User: The target is a tyrosine-type recombinase/integrase from Enterobacteriaceae, possibly a single domain: TGYTGSVITKTATQIIMLTGVRTQELRFACWEDIDFDKKLWEIPAEAMKMKRPHIVPLPDQVIALFKQLEPISKHHPLVFIGRNDPRKPISKESIN
The starting binder is a nanobody: QVQLVESGGGLVQAGGSLRLSCAASGSISRFLRVGWYRQAPGKQRELVAAIRISGKIHYADSVKGRFTLSRDNAKNTVYLQMNSLKPEDTAVYYCNVIDGPTYWGQGTQVTVSS

In silico complex, binder last:
Amino acid sequence: TGYTGSVITKTATQIIMLTGVRTQELRFACWEDIDFDKKLWEIPAEAMKMKRPHIVPLPDQVIALFKQLEPISKHHPLVFIGRNDPRKPISKESIN
Amino acid sequence: QVQLVESGGGLVQAGGSLRLSCAASGSISRFLRVGWYRQAPGKQRELVAAIRISGKIHYADSVKGRFTLSRDNAKNTVYLQMNSLKPEDTAVYYCNVIDGPTYWGQGTQVTVSS
């Protein structure tokens, strides 16, 4: 879990840098929100208390980063599962 | 802490129907997302269907058109109506909730015989 936690944190940082999404949008990402065919990430309105969902187009580089995490967390709802508890997202402190 | 209790599993012949229920200890109308996963022997757990607090529903491609997810807020219960069942639908079905952390039920076995 320590090794996979490091991979998750590193990948999360790369995705933020490449997409510019907010930390809370990333931390609470769910696998069903990522459309690999259309290369879109639909951030639901309730996740950020917005009136409408936020649609983030994903370049191929970012798609590859999400796919890197599939064997690690796709059997959980959250993409970026916590190091010590996969029921929780990675912490804000992990993403610097 | 959220407690989830699944029911409705069983043995059914191919082509048959079952209705799964997931009763929650909290108000399901406040949960960000409630859903069903399943795990067949030797496979990883996979998402079957989920309903978001907005009412938006997502189905896995393998069940689309055959399964219907619904919720009854008054009973704090989510239902999965499974029609046209196939042997490949055989799995333990787990209820799952996102309410900050995620929470899982204990699972209910569904077995579809040919």
Where do they meet?

Reply: Numbering runs sequentially along each chain, with no antibody scheme. The nanobody's CDR1 and CDR2 face an acidic patch on the target, made of Glu32, Asp33, Glu42 and Glu46. CDR3 and nearby framework residues lie against target loops carrying Pro77, Leu78, Arg87 and Lys88. Every structure and outcome here is computed, not measured.

User: Would changing the binder's Arg52 to leucine, Arg52Leu, strengthen its grip?

Reply: No, the predicted grip is far weaker, and no reliable pose emerges. Arg52, in CDR2, forms salt bridges with the target's Glu32, Asp33 and Glu46 and rests on Pro44. A greasy leucine probably suits such polar surroundings poorly. The starting design stays the running best.

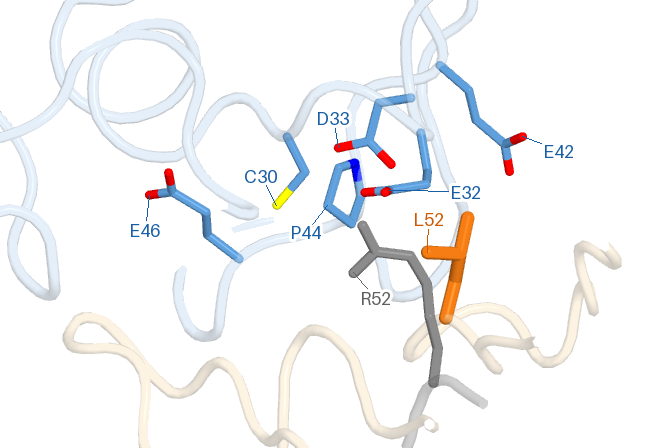
Arg52Leu near target Glu32, Asp33, Pro44 and Glu46, with the old side chain gray, the new one orange and target residues blue. Here and below, any dashes link polar atoms that lie close in one sampled model; the text follows the consensus of the predictions, so the two can differ.

User: If Arg52Tyr + Thr102Tyr were built, would it beat the running best?

Reply: Probably not; it is predicted to fall far short. Thr102, in CDR3, sits against the target's Pro77, Leu78 and Arg87, and its backbone hydrogen-bonds to that of Arg87. Either bulky ring could be disruptive, but with two changes and no trustworthy pose, neither can be singled out.

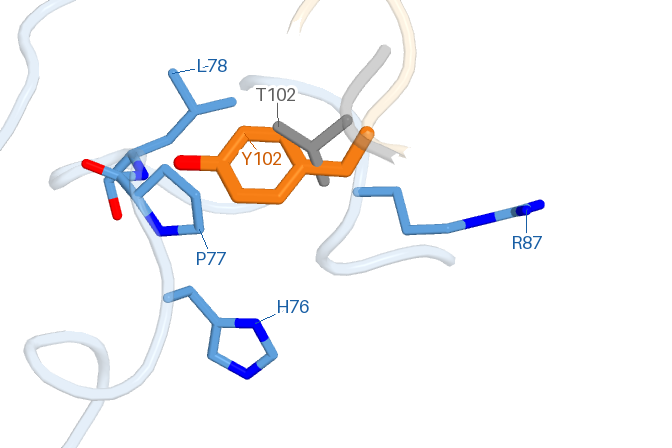
Thr102Tyr laid onto the earlier pose, beside target Pro77, Leu78 and Arg87.

User: Should Leu32Ser count as a gain of binding?

Reply: No, it is a large predicted loss, leaving the placement uncertain. The binder's Leu32, in CDR1, leans on the target's Glu46. Small, polar serine offers much less surface, which suggests that the leucine's bulk supports the interface or the loop's shape.

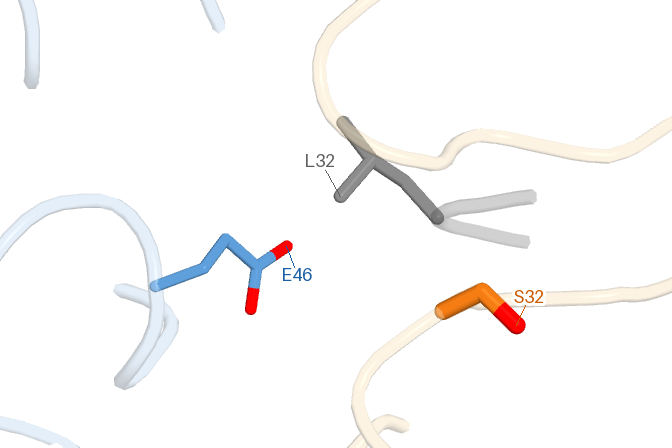
Leu32Ser beside target Glu46.

User: Does Ile53Leu + Thr102Ile lose affinity?

Reply: No, predicted affinity is about preserved, so the running best stands. In CDR2, Ile53 packs against the target's Glu46, which leucine only grazes. Ile102 keeps the target's Leu78 and Arg87 but gives up Pro77 and the backbone hydrogen bond. These similar-sized replacements seem tolerated, at least together.

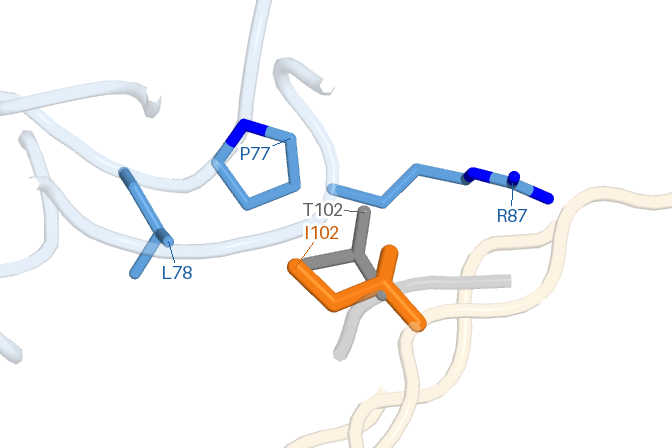
Thr102Ile with target Pro77, Leu78 and Arg87.

User: Might Thr102Arg be expected to bind more poorly?

Reply: Yes, far poorer binding is expected, with no dependable pose. Compact threonine fits among the target's Pro77, Leu78 and Arg87. Arginine is probably too long for that spot, and it brings a positive charge next to another.

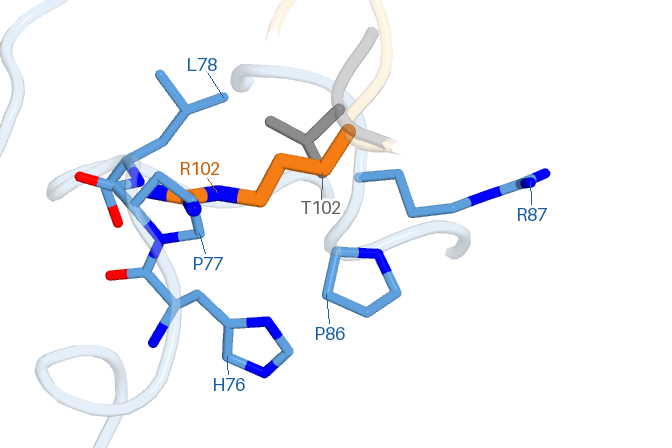
Thr102Arg laid onto the earlier pose, near target Pro77, Leu78 and Arg87.

User: Would Arg33Met + Ile53Lys tighten the grip?

Reply: No, the modelled grip is much weaker, and the complex has no convincing arrangement. Methionine cannot make the salt bridge from the binder's Arg33, in CDR1, to the target's Glu32. Lysine might in principle pair with the target's Glu46, where Ile53 sits, but the two changes cannot be judged separately.

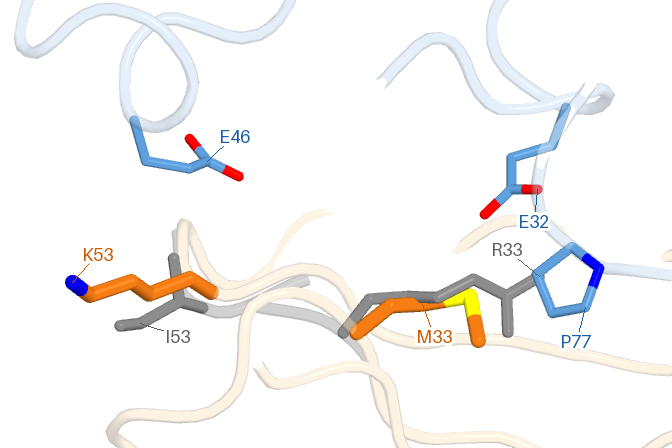
Arg33Met + Ile53Lys laid onto the earlier pose, with target Glu32, Glu46 and Pro77.

User: Suppose Arg33Tyr were made. Would it outdo the running best?

Reply: Probably not; it is predicted to bind less well. The salt bridge to the target's Glu32 disappears, and the nanobody adopts a different pose, with Tyr33 against the target's Pro53. That suggests the charge pair helps set the binder's orientation.

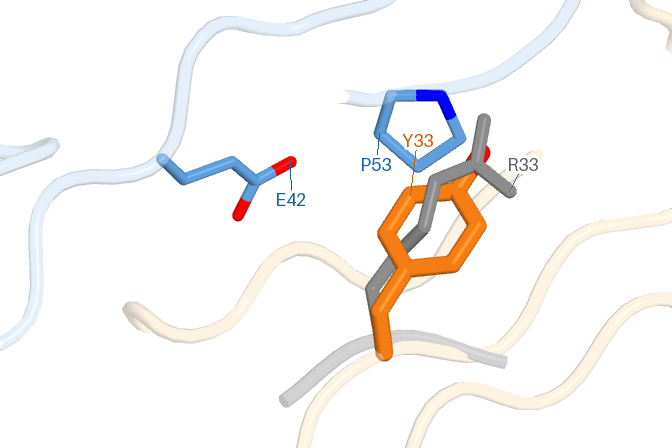
Arg33Tyr near target Glu42 and Pro53, with the old binder laid onto the new pose.

User: Is Ser54Asp + Asn96Gln a gain-of-binding variant?

Reply: No, it loses heavily in the prediction and finds no clear pose. Ser54, in CDR2, only brushes the target's Glu46, and Asn96, in CDR3, hardly reaches the target's Pro77. Aspartate may be repelled by the acidic patch, though the longer glutamine could also be responsible.

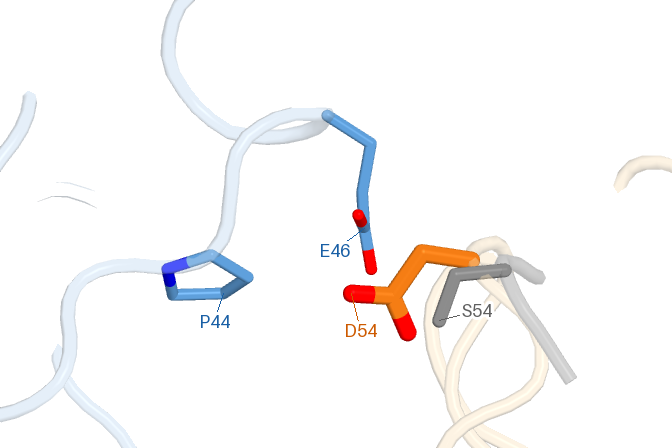
Ser54Asp laid onto the earlier pose, beside target Pro44 and Glu46.

User: Does Pro101Leu cost affinity?

Reply: No, it gains predicted affinity and becomes the running best. Pro101, in CDR3, contacts the target's Lys88, while leucine reaches both Lys88 and Arg87. Those charged residues have long hydrocarbon stems, which plausibly give leucine a surface to lie on.

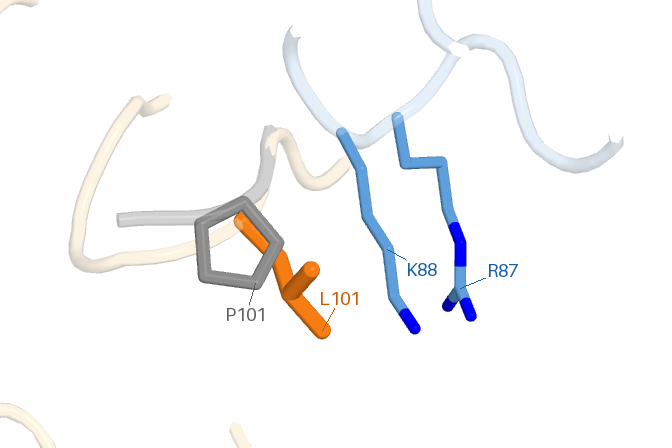
Pro101Leu with target Arg87 and Lys88.

User: Should we expect poorer binding from Leu101Tyr + Thr102Arg?

Reply: Yes, much poorer binding is expected, without a credible pose. The changes replace both Leu101, on the target's Arg87 and Lys88, and Thr102, hydrogen-bonded to that arginine's backbone. Thr102Arg is already very damaging alone, so this says little about tyrosine.

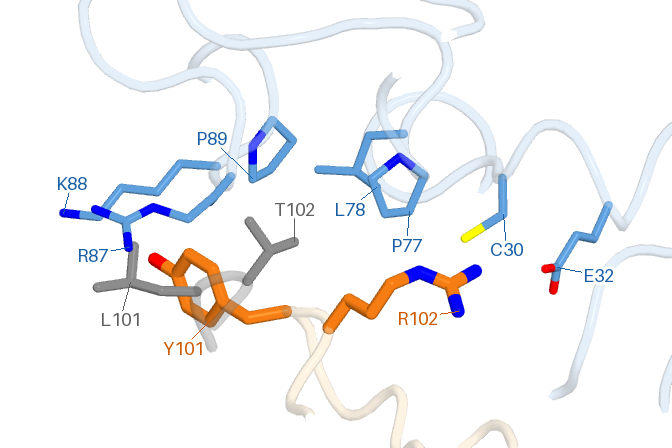
Leu101Tyr + Thr102Arg near target Pro77, Leu78, Arg87 and Lys88.

User: Would His58Val + Asn96Phe strengthen the hold?

Reply: No, predicted binding stays roughly level, and the pair is not kept. Val58, in CDR2, meets the target's Glu32 as histidine does, and Phe96 makes fuller contact with Pro77. The binder's Arg33 adds the target's Cys30 and a salt bridge to Asp33, and its Tyr37 reaches the target's His76. However, Thr102 loses a hydrogen bond to the target's Arg87 backbone, so gains and losses may cancel.

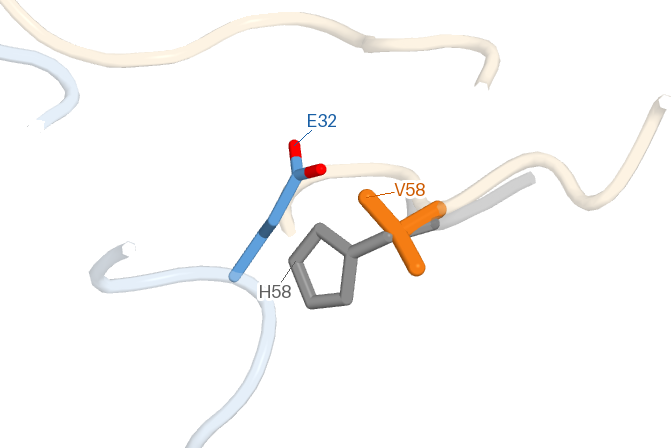
His58Val beside target Glu32.

User: Assuming Arg52Met + Thr102Asp were built, would it beat the running best?

Reply: Probably not; the prediction puts it far behind, with no settled pose. In the running best, Arg52 pairs with the target's Asp33 and touches Pro44. Methionine puts another greasy group by the acidic patch, while aspartate puts a charge beside the target's nonpolar Pro77. Either could account for the loss.

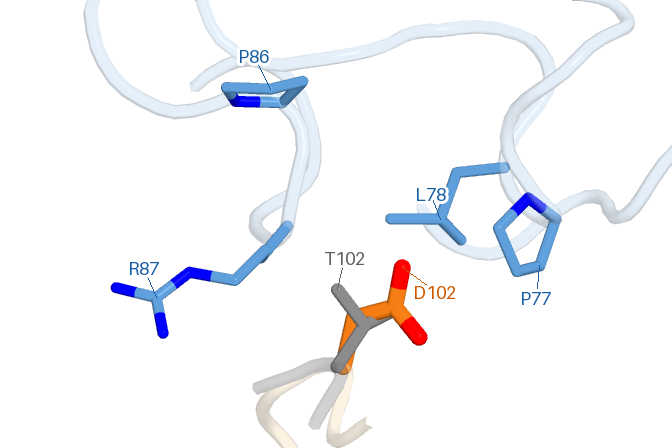
Thr102Asp near target Pro77, Leu78 and Arg87.

User: Should Ile53Ala be considered a gain of binding?

Reply: Yes, it gains predicted binding and is carried forward with Leu101. Alanine still touches the target's Glu46, and its backbone now hydrogen-bonds to that residue. The binder's Arg33 also picks up the target's Cys30. The smaller side chain may let CDR2 settle closer.

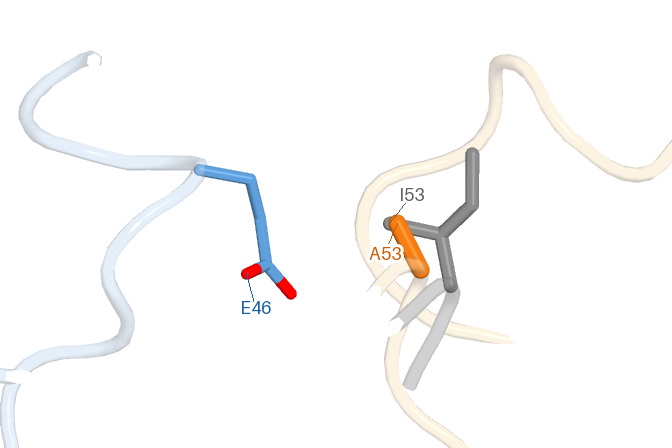
Ile53Ala beside target Glu46.

User: Does Asn96Met lose affinity?

Reply: Yes, predicted affinity falls, although methionine meets the target's Pro77 more fully than asparagine. The binder's Leu32 gains the target's Ala47, and its Arg33 and Arg52 gain salt bridges to Asp33 and Glu42, respectively. But Thr102 loses the target's Leu78 and a hydrogen bond to the Arg87 backbone. Those contacts may matter more than the new ones.

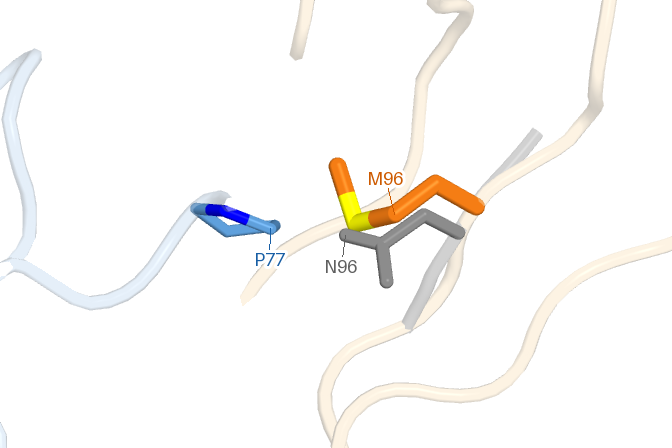
Asn96Met beside target Pro77.

User: Might Leu101Phe bind more poorly?

Reply: Yes, poorer binding is expected. Both side chains rest on the target's Lys88, so the local contacts don't explain it. Farther away, the binder's Arg52 gains the target's Glu46, while its Arg33 loses packing against the target's Cys30 and Glu32. The ring may shift how the nanobody sits.

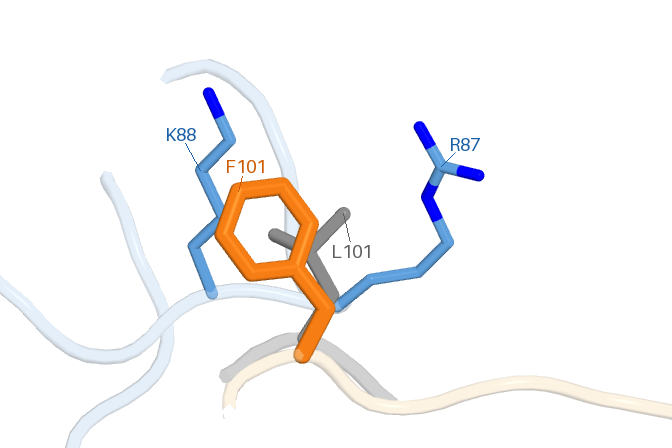
Leu101Phe with target Arg87 and Lys88.

User: Would Arg52Asn + Thr102Val strengthen the grip?

Reply: Yes, predicted binding strengthens, making this the running best. Asn52 gives up the salt bridge to the target's Asp33 but stays polar and keeps Pro44. Valine, shaped like threonine, loses one hydrogen bond but keeps the backbone-to-backbone one with the target's Arg87, and packs against Pro77, Leu78 and Arg87. The binder's Leu32 gains the target's Phe28 and Ala47, and Ser54 gains Pro44. Neither change is tested alone, so the credit belongs to the pair.

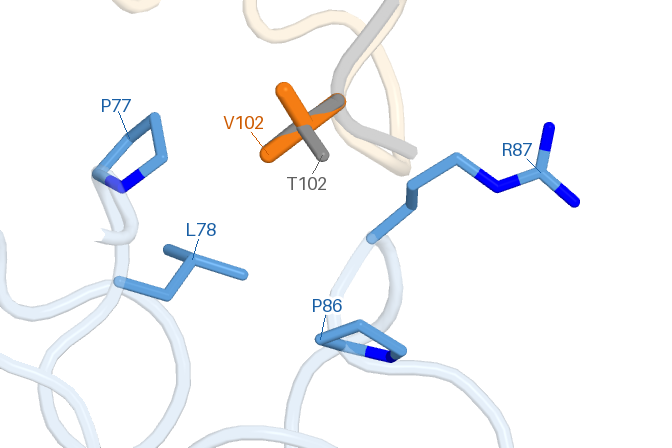
Thr102Val with target Pro77, Leu78 and Arg87.

User: Which design is best overall?

Reply: The one with Arg52Asn + Ile53Ala + Pro101Leu + Thr102Val, which has a confident modelled interface and is predicted to bind far better than the start: QVQLVESGGGLVQAGGSLRLSCAASGSISRFLRVGWYRQAPGKQRELVAAINASGKIHYADSVKGRFTLSRDNAKNTVYLQMNSLKPEDTAVYYCNVIDGLVYWGQGTQVTVSS

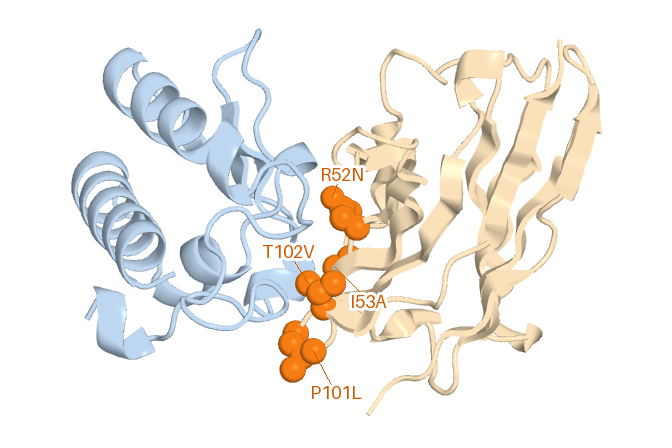
The final complex, with the target pale blue, the binder pale orange and side chains that differ from the start as orange spheres.

User: What does this target want from a binder?

Reply: At the acidic patch, the predictions favor arginine at binder position 33, paired with the target's Glu32, and leucine at 32, against the target's Phe28 and Ala47. They favor small alanine at 53, beside the target's Glu46. Position 52 seems to want a polar side chain, though not necessarily a charged one. Binder Lys56, never varied, keeps its salt bridge to the target's Glu42.

At the target's Pro77, Leu78, Arg87 and Lys88, they favor leucine at binder position 101 and a compact, branched valine or threonine at 102, with its backbone bonded to Arg87. The framework's Tyr37 and Trp104, also untested, flank the target's Pro77.

The single changes that fare badly in prediction are serine at 32, tyrosine at 33, leucine at 52, methionine at 96, phenylalanine at 101 and arginine at 102. Aspartate at 54 or 102 is suspect too, but appears only in combinations.